The target is P2 phage tail completion protein R, from Enterobacteriaceae.

Target sequence: MSLLDSLTVFVRSNMPERAMEGFDSLMDEVRFVPAARDLGAGQYRLAIMHYTVTLEWARFPYRVCDPQLVMALLLAWYMSEAAPAMGSINTDYELPEIDVEKLDEETAIVLVTGSLAEPLDLTEDPQGQIPLDGRRWRLAKSSVWVAEHATLFFGSGDGTWPVQSEVS

Starting binder sequence: SVEYLYDQLKAVFRKFPDSKEAMRLVRILEKLRKMRRRNGGKDPEVERAIEATRILVMELVREKEAEAQ

All structures and binding outcomes described here are computed predictions, not experimental measurements.

The first candidate carries K10L, in the binder's first helix, and ranks lower than the starting design. The lysine forms a salt bridge with target E101 and rests against target L103, whereas the leucine variant cannot be placed on the target with confidence. Leucine offers hydrocarbon but no charge, so the missing ion pair is a likely cause. The starting sequence remains the working design.

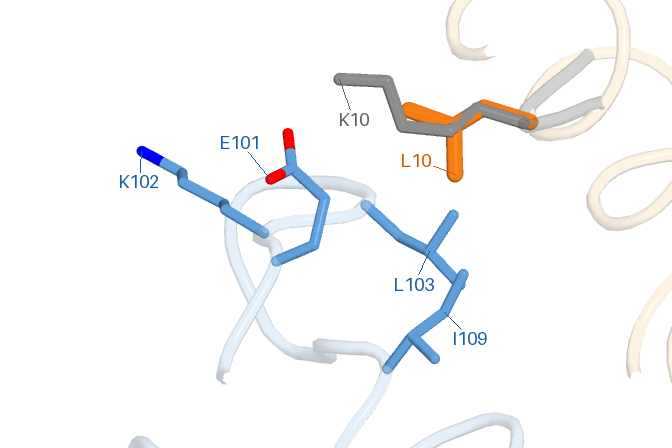
K10L laid onto the earlier design's pose near target E101 and L103, with the old side chain gray, the new one orange and target residues blue. Throughout, dashed lines are the polar contacts of just the one model drawn; the text follows the consensus of the predictions, so the two can differ.

P17W, in the loop between the binder's first two helices, leaves the ranking about the same. The proline lies against target R59 and hydrogen-bonds to it through the backbone. Tryptophan touches target E21, G22 and R59, but the hydrogen bond disappears, as do the salt bridges from binder D18 to target R59 and from binder R38 to target E97. The gains and losses may cancel, and the edit is not kept.

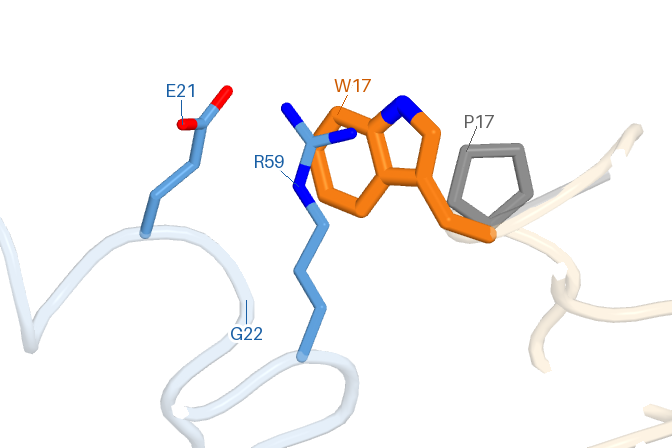
P17W beside target E21, G22 and R59.

With M23W, in the second helix, the binder ranks lower. Methionine fits against target E56, A58, I109 and L111, a largely nonpolar patch, and with tryptophan no reliable bound arrangement emerges. A flexible, unbranched side chain can follow the contours of such a surface, while a rigid indole is probably too bulky for it.

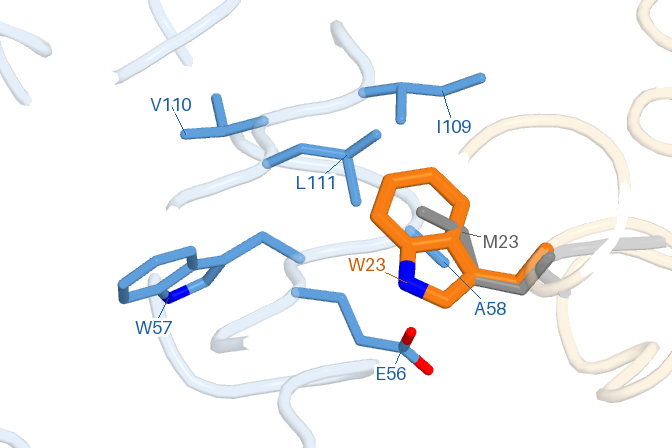
M23W laid onto the earlier design's pose, with target E56, A58, I109 and L111.

The second-helix edit R27K ranks about level with the working design. Arginine pairs with target E56 and lies across target L26, T54 and L111. Lysine keeps the salt bridge and the L111 contact but gives up L26 and T54. Elsewhere, binder K10 gains a hydrogen bond to the backbone of target K102, and binder M23 loses touch with target L111. Either positive side chain appears to serve, and arginine stays.

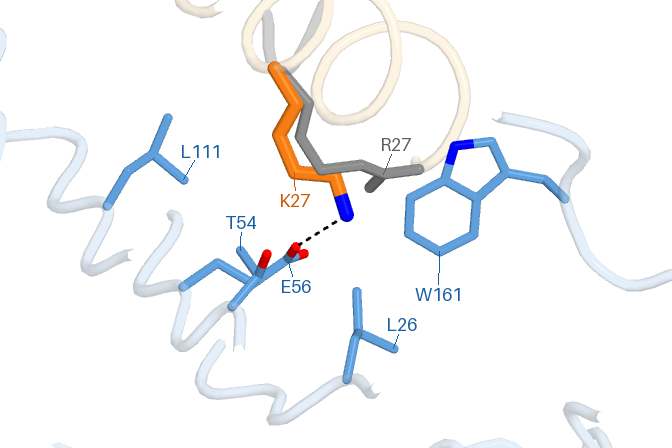
R27K with the old binder laid onto the new pose, near target L26, T54, E56 and L111.

P17D, in the binder's loop, makes little difference to the ranking. Aspartate only grazes target R59, without proline's backbone hydrogen bond, and binder D18 and R38 lose their salt bridges to target R59 and E97, respectively. Placing an acid near an arginine does not guarantee an ion pair. The contacts do not explain why these losses cost so little, and proline is retained.

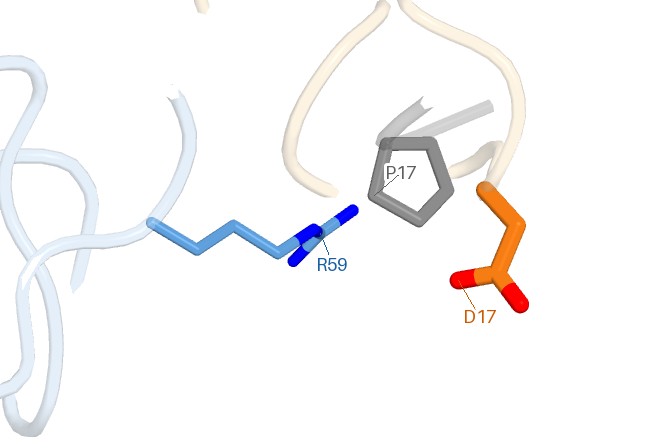
P17D beside target R59.

The candidate with K10P ranks lower. It removes the lysine that pairs with target E101 and leans on target L103, and its position on the target becomes uncertain. The lost charge may be explanation enough, although proline also lacks the amide hydrogen needed for helical hydrogen bonding and could distort the first helix.

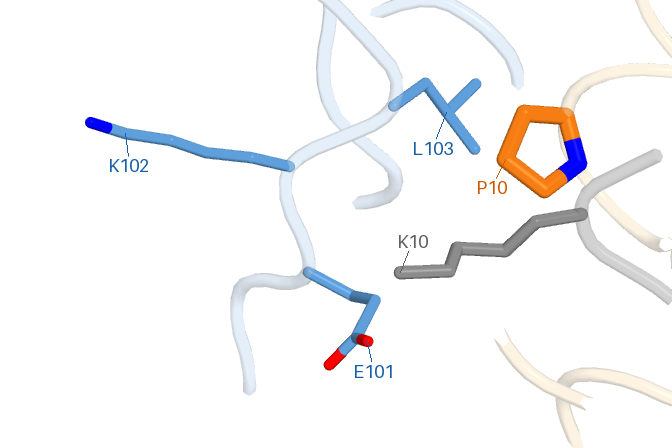
K10P with target E101, K102 and L103.

Y6L, early in the first helix, ranks higher. Tyrosine presses against target E101, which the smaller leucine hardly reaches. Binder E30 shifts its packing from target D99 to E101, and the salt bridge between binder K20 and target D24 is lost. These changes do not readily explain the gain, though leucine's greater preference for helices may contribute. Y6L becomes part of the working design.

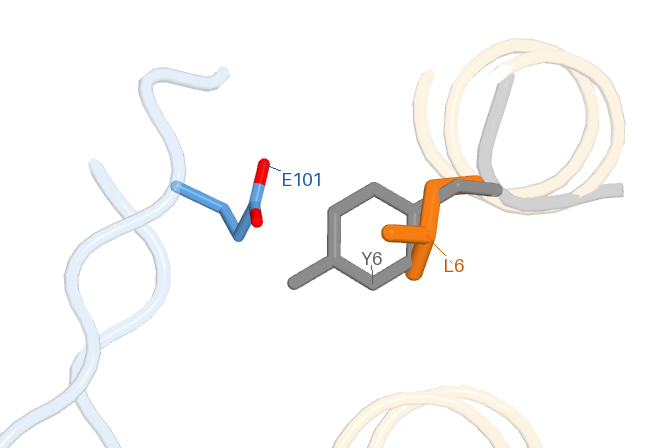
Y6L next to target E101.

M23K ranks far lower than this new working design. In place of the methionine's contacts with target E56, A58, I109 and L111, there is no dependable model of the complex. Lysine is similarly long and flexible, but its charged tip is costly to remove from water. The nearby target E56 apparently cannot compensate for putting that charge on a mostly nonpolar patch.

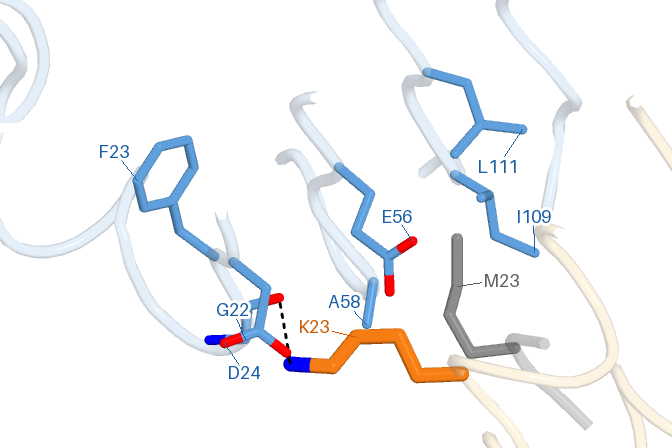
M23K among target D24, E56, A58, I109 and L111.

Farther along the second helix, K34R leaves the ranking essentially unchanged. Both lysine and arginine form salt bridges with E97 and D99 on a target strand, and in the variant binder E30 regains its packing against target D99. This acidic stretch seems to accept either form of positive charge. The working design keeps lysine.

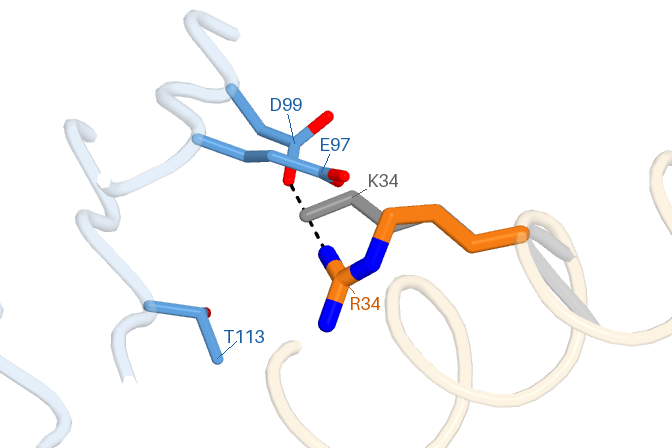
K34R with the old binder laid onto the new pose, beside target E97, D99 and T113.

The next candidate, M23R, ranks far lower. The methionine that covers target A58, I109 and L111 and touches E56 gives way to a large, charged side chain, and no trustworthy placement of the binder results. As with lysine, the likely difficulty is that a strongly hydrated group replaces close nonpolar packing.

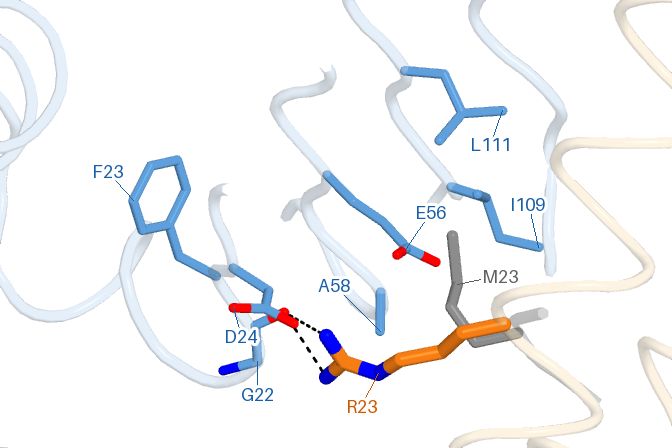
M23R among target D24, E56, A58, I109 and L111.

R27M moves the binder lower in the ranking. In the working design, this arginine lies against target L26 and L111 and forms a salt bridge with target E56; with methionine, the binding mode is unresolved. Methionine could supply similar packing but cannot supply the ion pair. Since lysine is tolerated here, the comparison points to positive charge as the important feature.

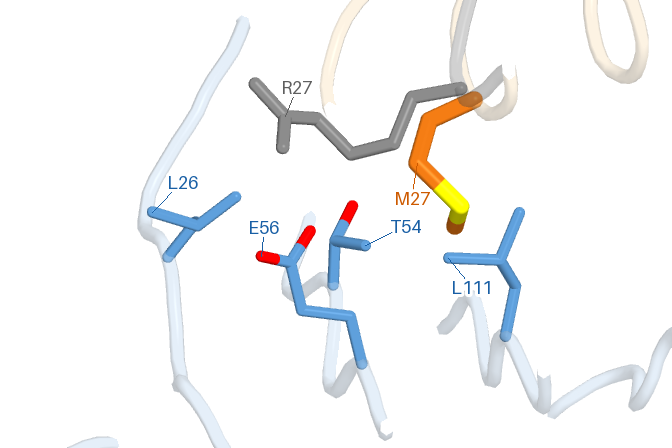
R27M laid onto the earlier design's pose, with target L26, T54, E56 and L111.

With F13L, in the first helix, the candidate ranks far higher. Phenylalanine sits against target L103 and I109, whereas leucine only brushes them, and binder M23 also loses its contact with target L111. Reduced contact does not itself account for so large an improvement. Perhaps the aromatic ring crowds this part of the interface and leucine lets the helix settle more comfortably. F13L joins Y6L in the working design.

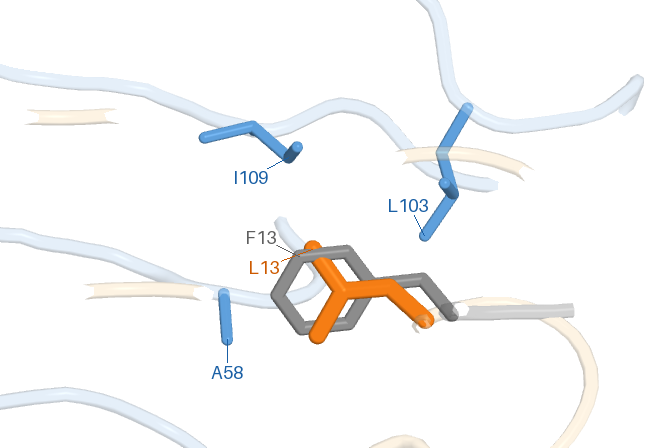
F13L near target A58, L103 and I109.

The loop edit D18M ranks lower. Aspartate forms a salt bridge with R59, in a target loop, while methionine finds no lasting partner on the target. The backbone hydrogen bond from binder P17 to target R59 also disappears, which suggests that the aspartate helps hold the arginine where the binder's backbone can reach it.

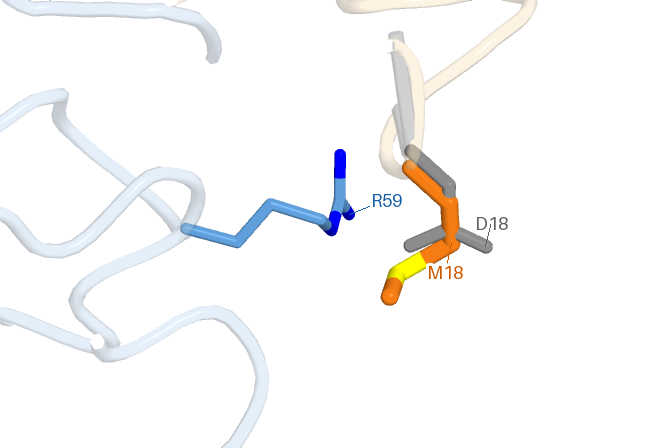
D18M beside target R59.

R14W, near the end of the first helix, ranks far lower. Arginine rests on target L103 and donates a hydrogen bond to its backbone. Tryptophan keeps neither interaction and makes only glancing contact with target D104. An exposed stretch of backbone probably suits a long, flexible hydrogen-bond donor better than a rigid ring, whatever extra surface the ring offers.

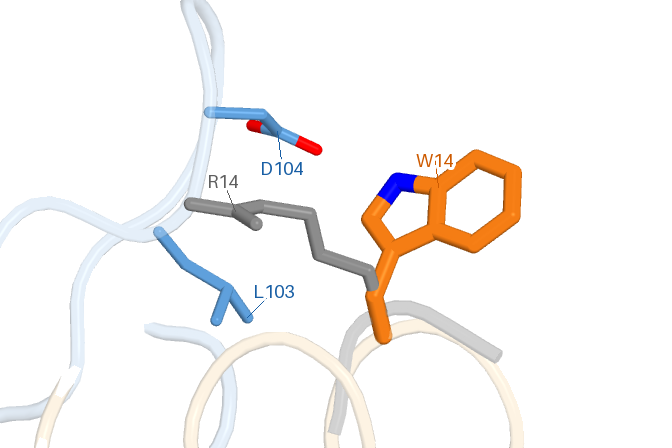
R14W with target L103 and D104.

A candidate carrying E30N, in the second helix, ranks higher. Glutamate touches target L111 but holds its negative charge close to target D99 and E101. Asparagine preserves the L111 contact, fits against D99 and forms a hydrogen bond with it. The benefit plausibly comes from exchanging charge repulsion for a neutral amide that can donate to a carboxylate. E30N is carried forward with Y6L and F13L.

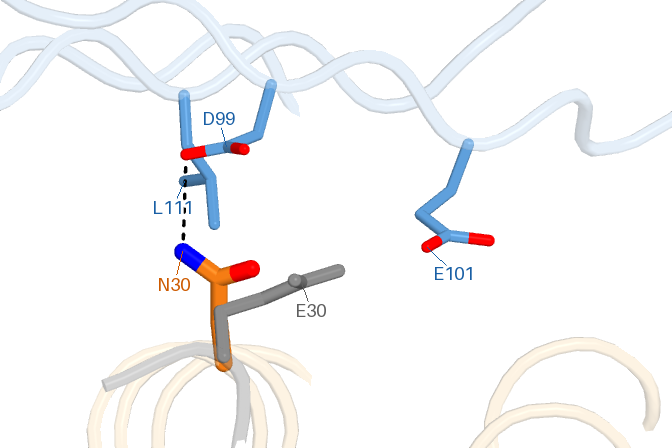
E30N with target D99, E101 and L111.

Against that working design, K10F ranks far lower. Lysine here packs against target E101 and L103, forms a salt bridge with E101 and hydrogen-bonds to the backbone of target K102. Phenylalanine keeps the packing and extends it to target I109, but makes neither polar interaction, and binder N30 no longer nestles against target D99. Together with the leucine and proline variants, this suggests that nonpolar contact cannot replace the lysine's charged tip.

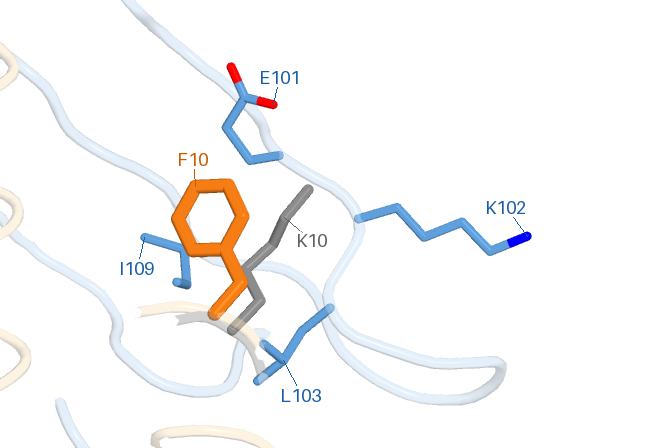
K10F near target E101, K102, L103 and I109.

M23D places the binder far lower in the ranking. Methionine now contacts target E56, A58 and I109, and the aspartate variant has no well-defined bound position. Aspartate is short, poorly suited to nonpolar neighbors and of the same charge as target E56, all of which probably count against it. Charges of both signs thus fare badly at this position.

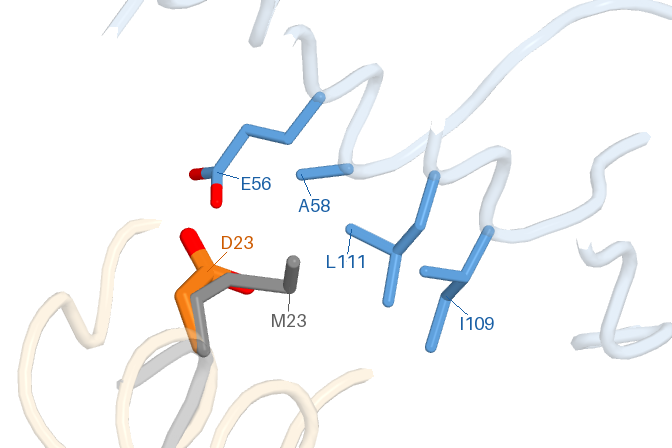
M23D laid onto the earlier design's pose, with target E56, A58, I109 and L111.

The K34Y candidate ranks far lower. Tyrosine lies against target E97 but cannot reproduce the lysine's salt bridges to target E97 and D99, and binder K10 loses its hydrogen bond to the backbone of target K102. Because arginine is tolerated at binder position 34, the loss of positive charge is the most likely explanation.

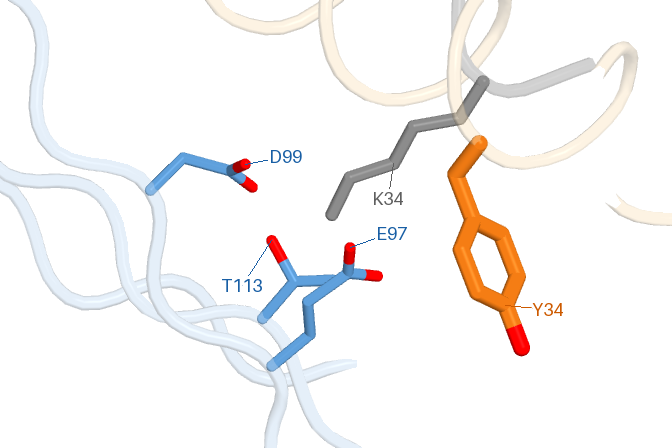
K34Y beside target E97, D99 and T113.

D18L, in the binder's loop, ranks lower. Leucine makes no persistent contact with the target, and both the aspartate's salt bridge and the backbone hydrogen bond from binder P17 to target R59 are lost. Methionine gives the same pattern, which supports the inference that the carboxylate matters more here than the shape of its nonpolar replacement.

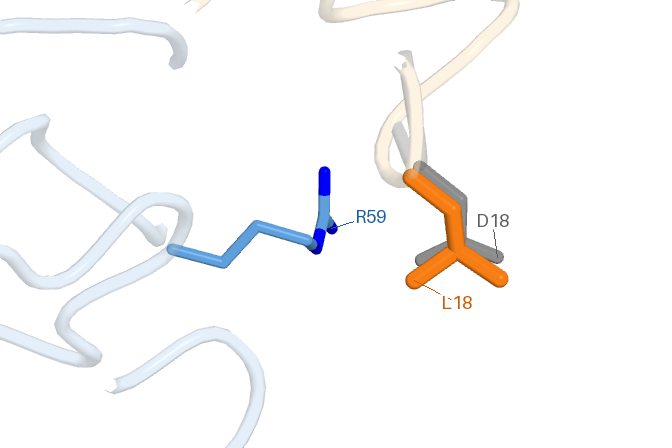
D18L beside target R59.

The best design overall carries Y6L/F13L/E30N. It ranks far higher than the starting design, and its interface is predicted with confidence.

Final binder sequence: SVEYLLDQLKAVLRKFPDSKEAMRLVRILNKLRKMRRRNGGKDPEVERAIEATRILVMELVREKEAEAQ

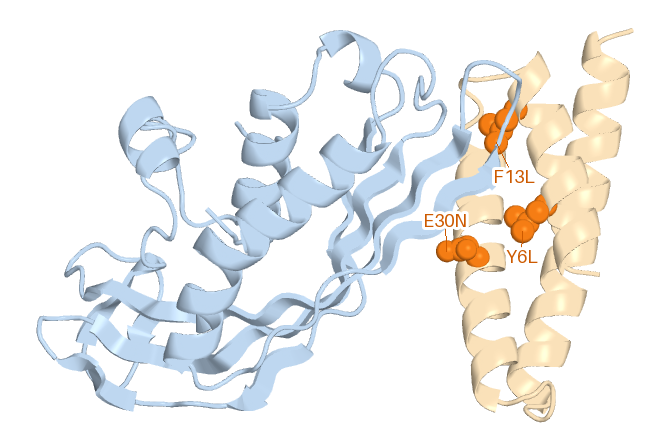
The whole final complex, with the target pale blue, the binder pale orange and the side chains changed by Y6L/F13L/E30N as orange spheres.

The predictions favor a binder that meets this target's acidic strands with positive charge. Binder K10 pairs with target E101, binder R27 with target E56, and binder K34 with target E97 and D99. Lysine and arginine rank about equally at positions 27 and 34, while every uncharged replacement tried at 10, 27 or 34 ranks lower. Binder K31 and R33 also pair with target E29 and E101, respectively, although no edit tests them. At binder position 30, neutral asparagine is favored over an acid facing other acids.

Beside these charged contacts, the favored residue at binder position 23 is the flexible, nonpolar methionine, which lies on target A58 and I109. The target's loops are best met by polar partners, with binder R14 bonding to the backbone of target L103 and binder D18 pairing with target R59. Binder position 17 tolerates both replacements tried, and leucine is preferred to the original aromatic residues at 6 and 13. For better predicted binding, the things to avoid are charge or extra bulk at 23, a negative charge at 30, and nonpolar or aromatic side chains in place of the charged ones at 10, 14, 18, 27 and 34.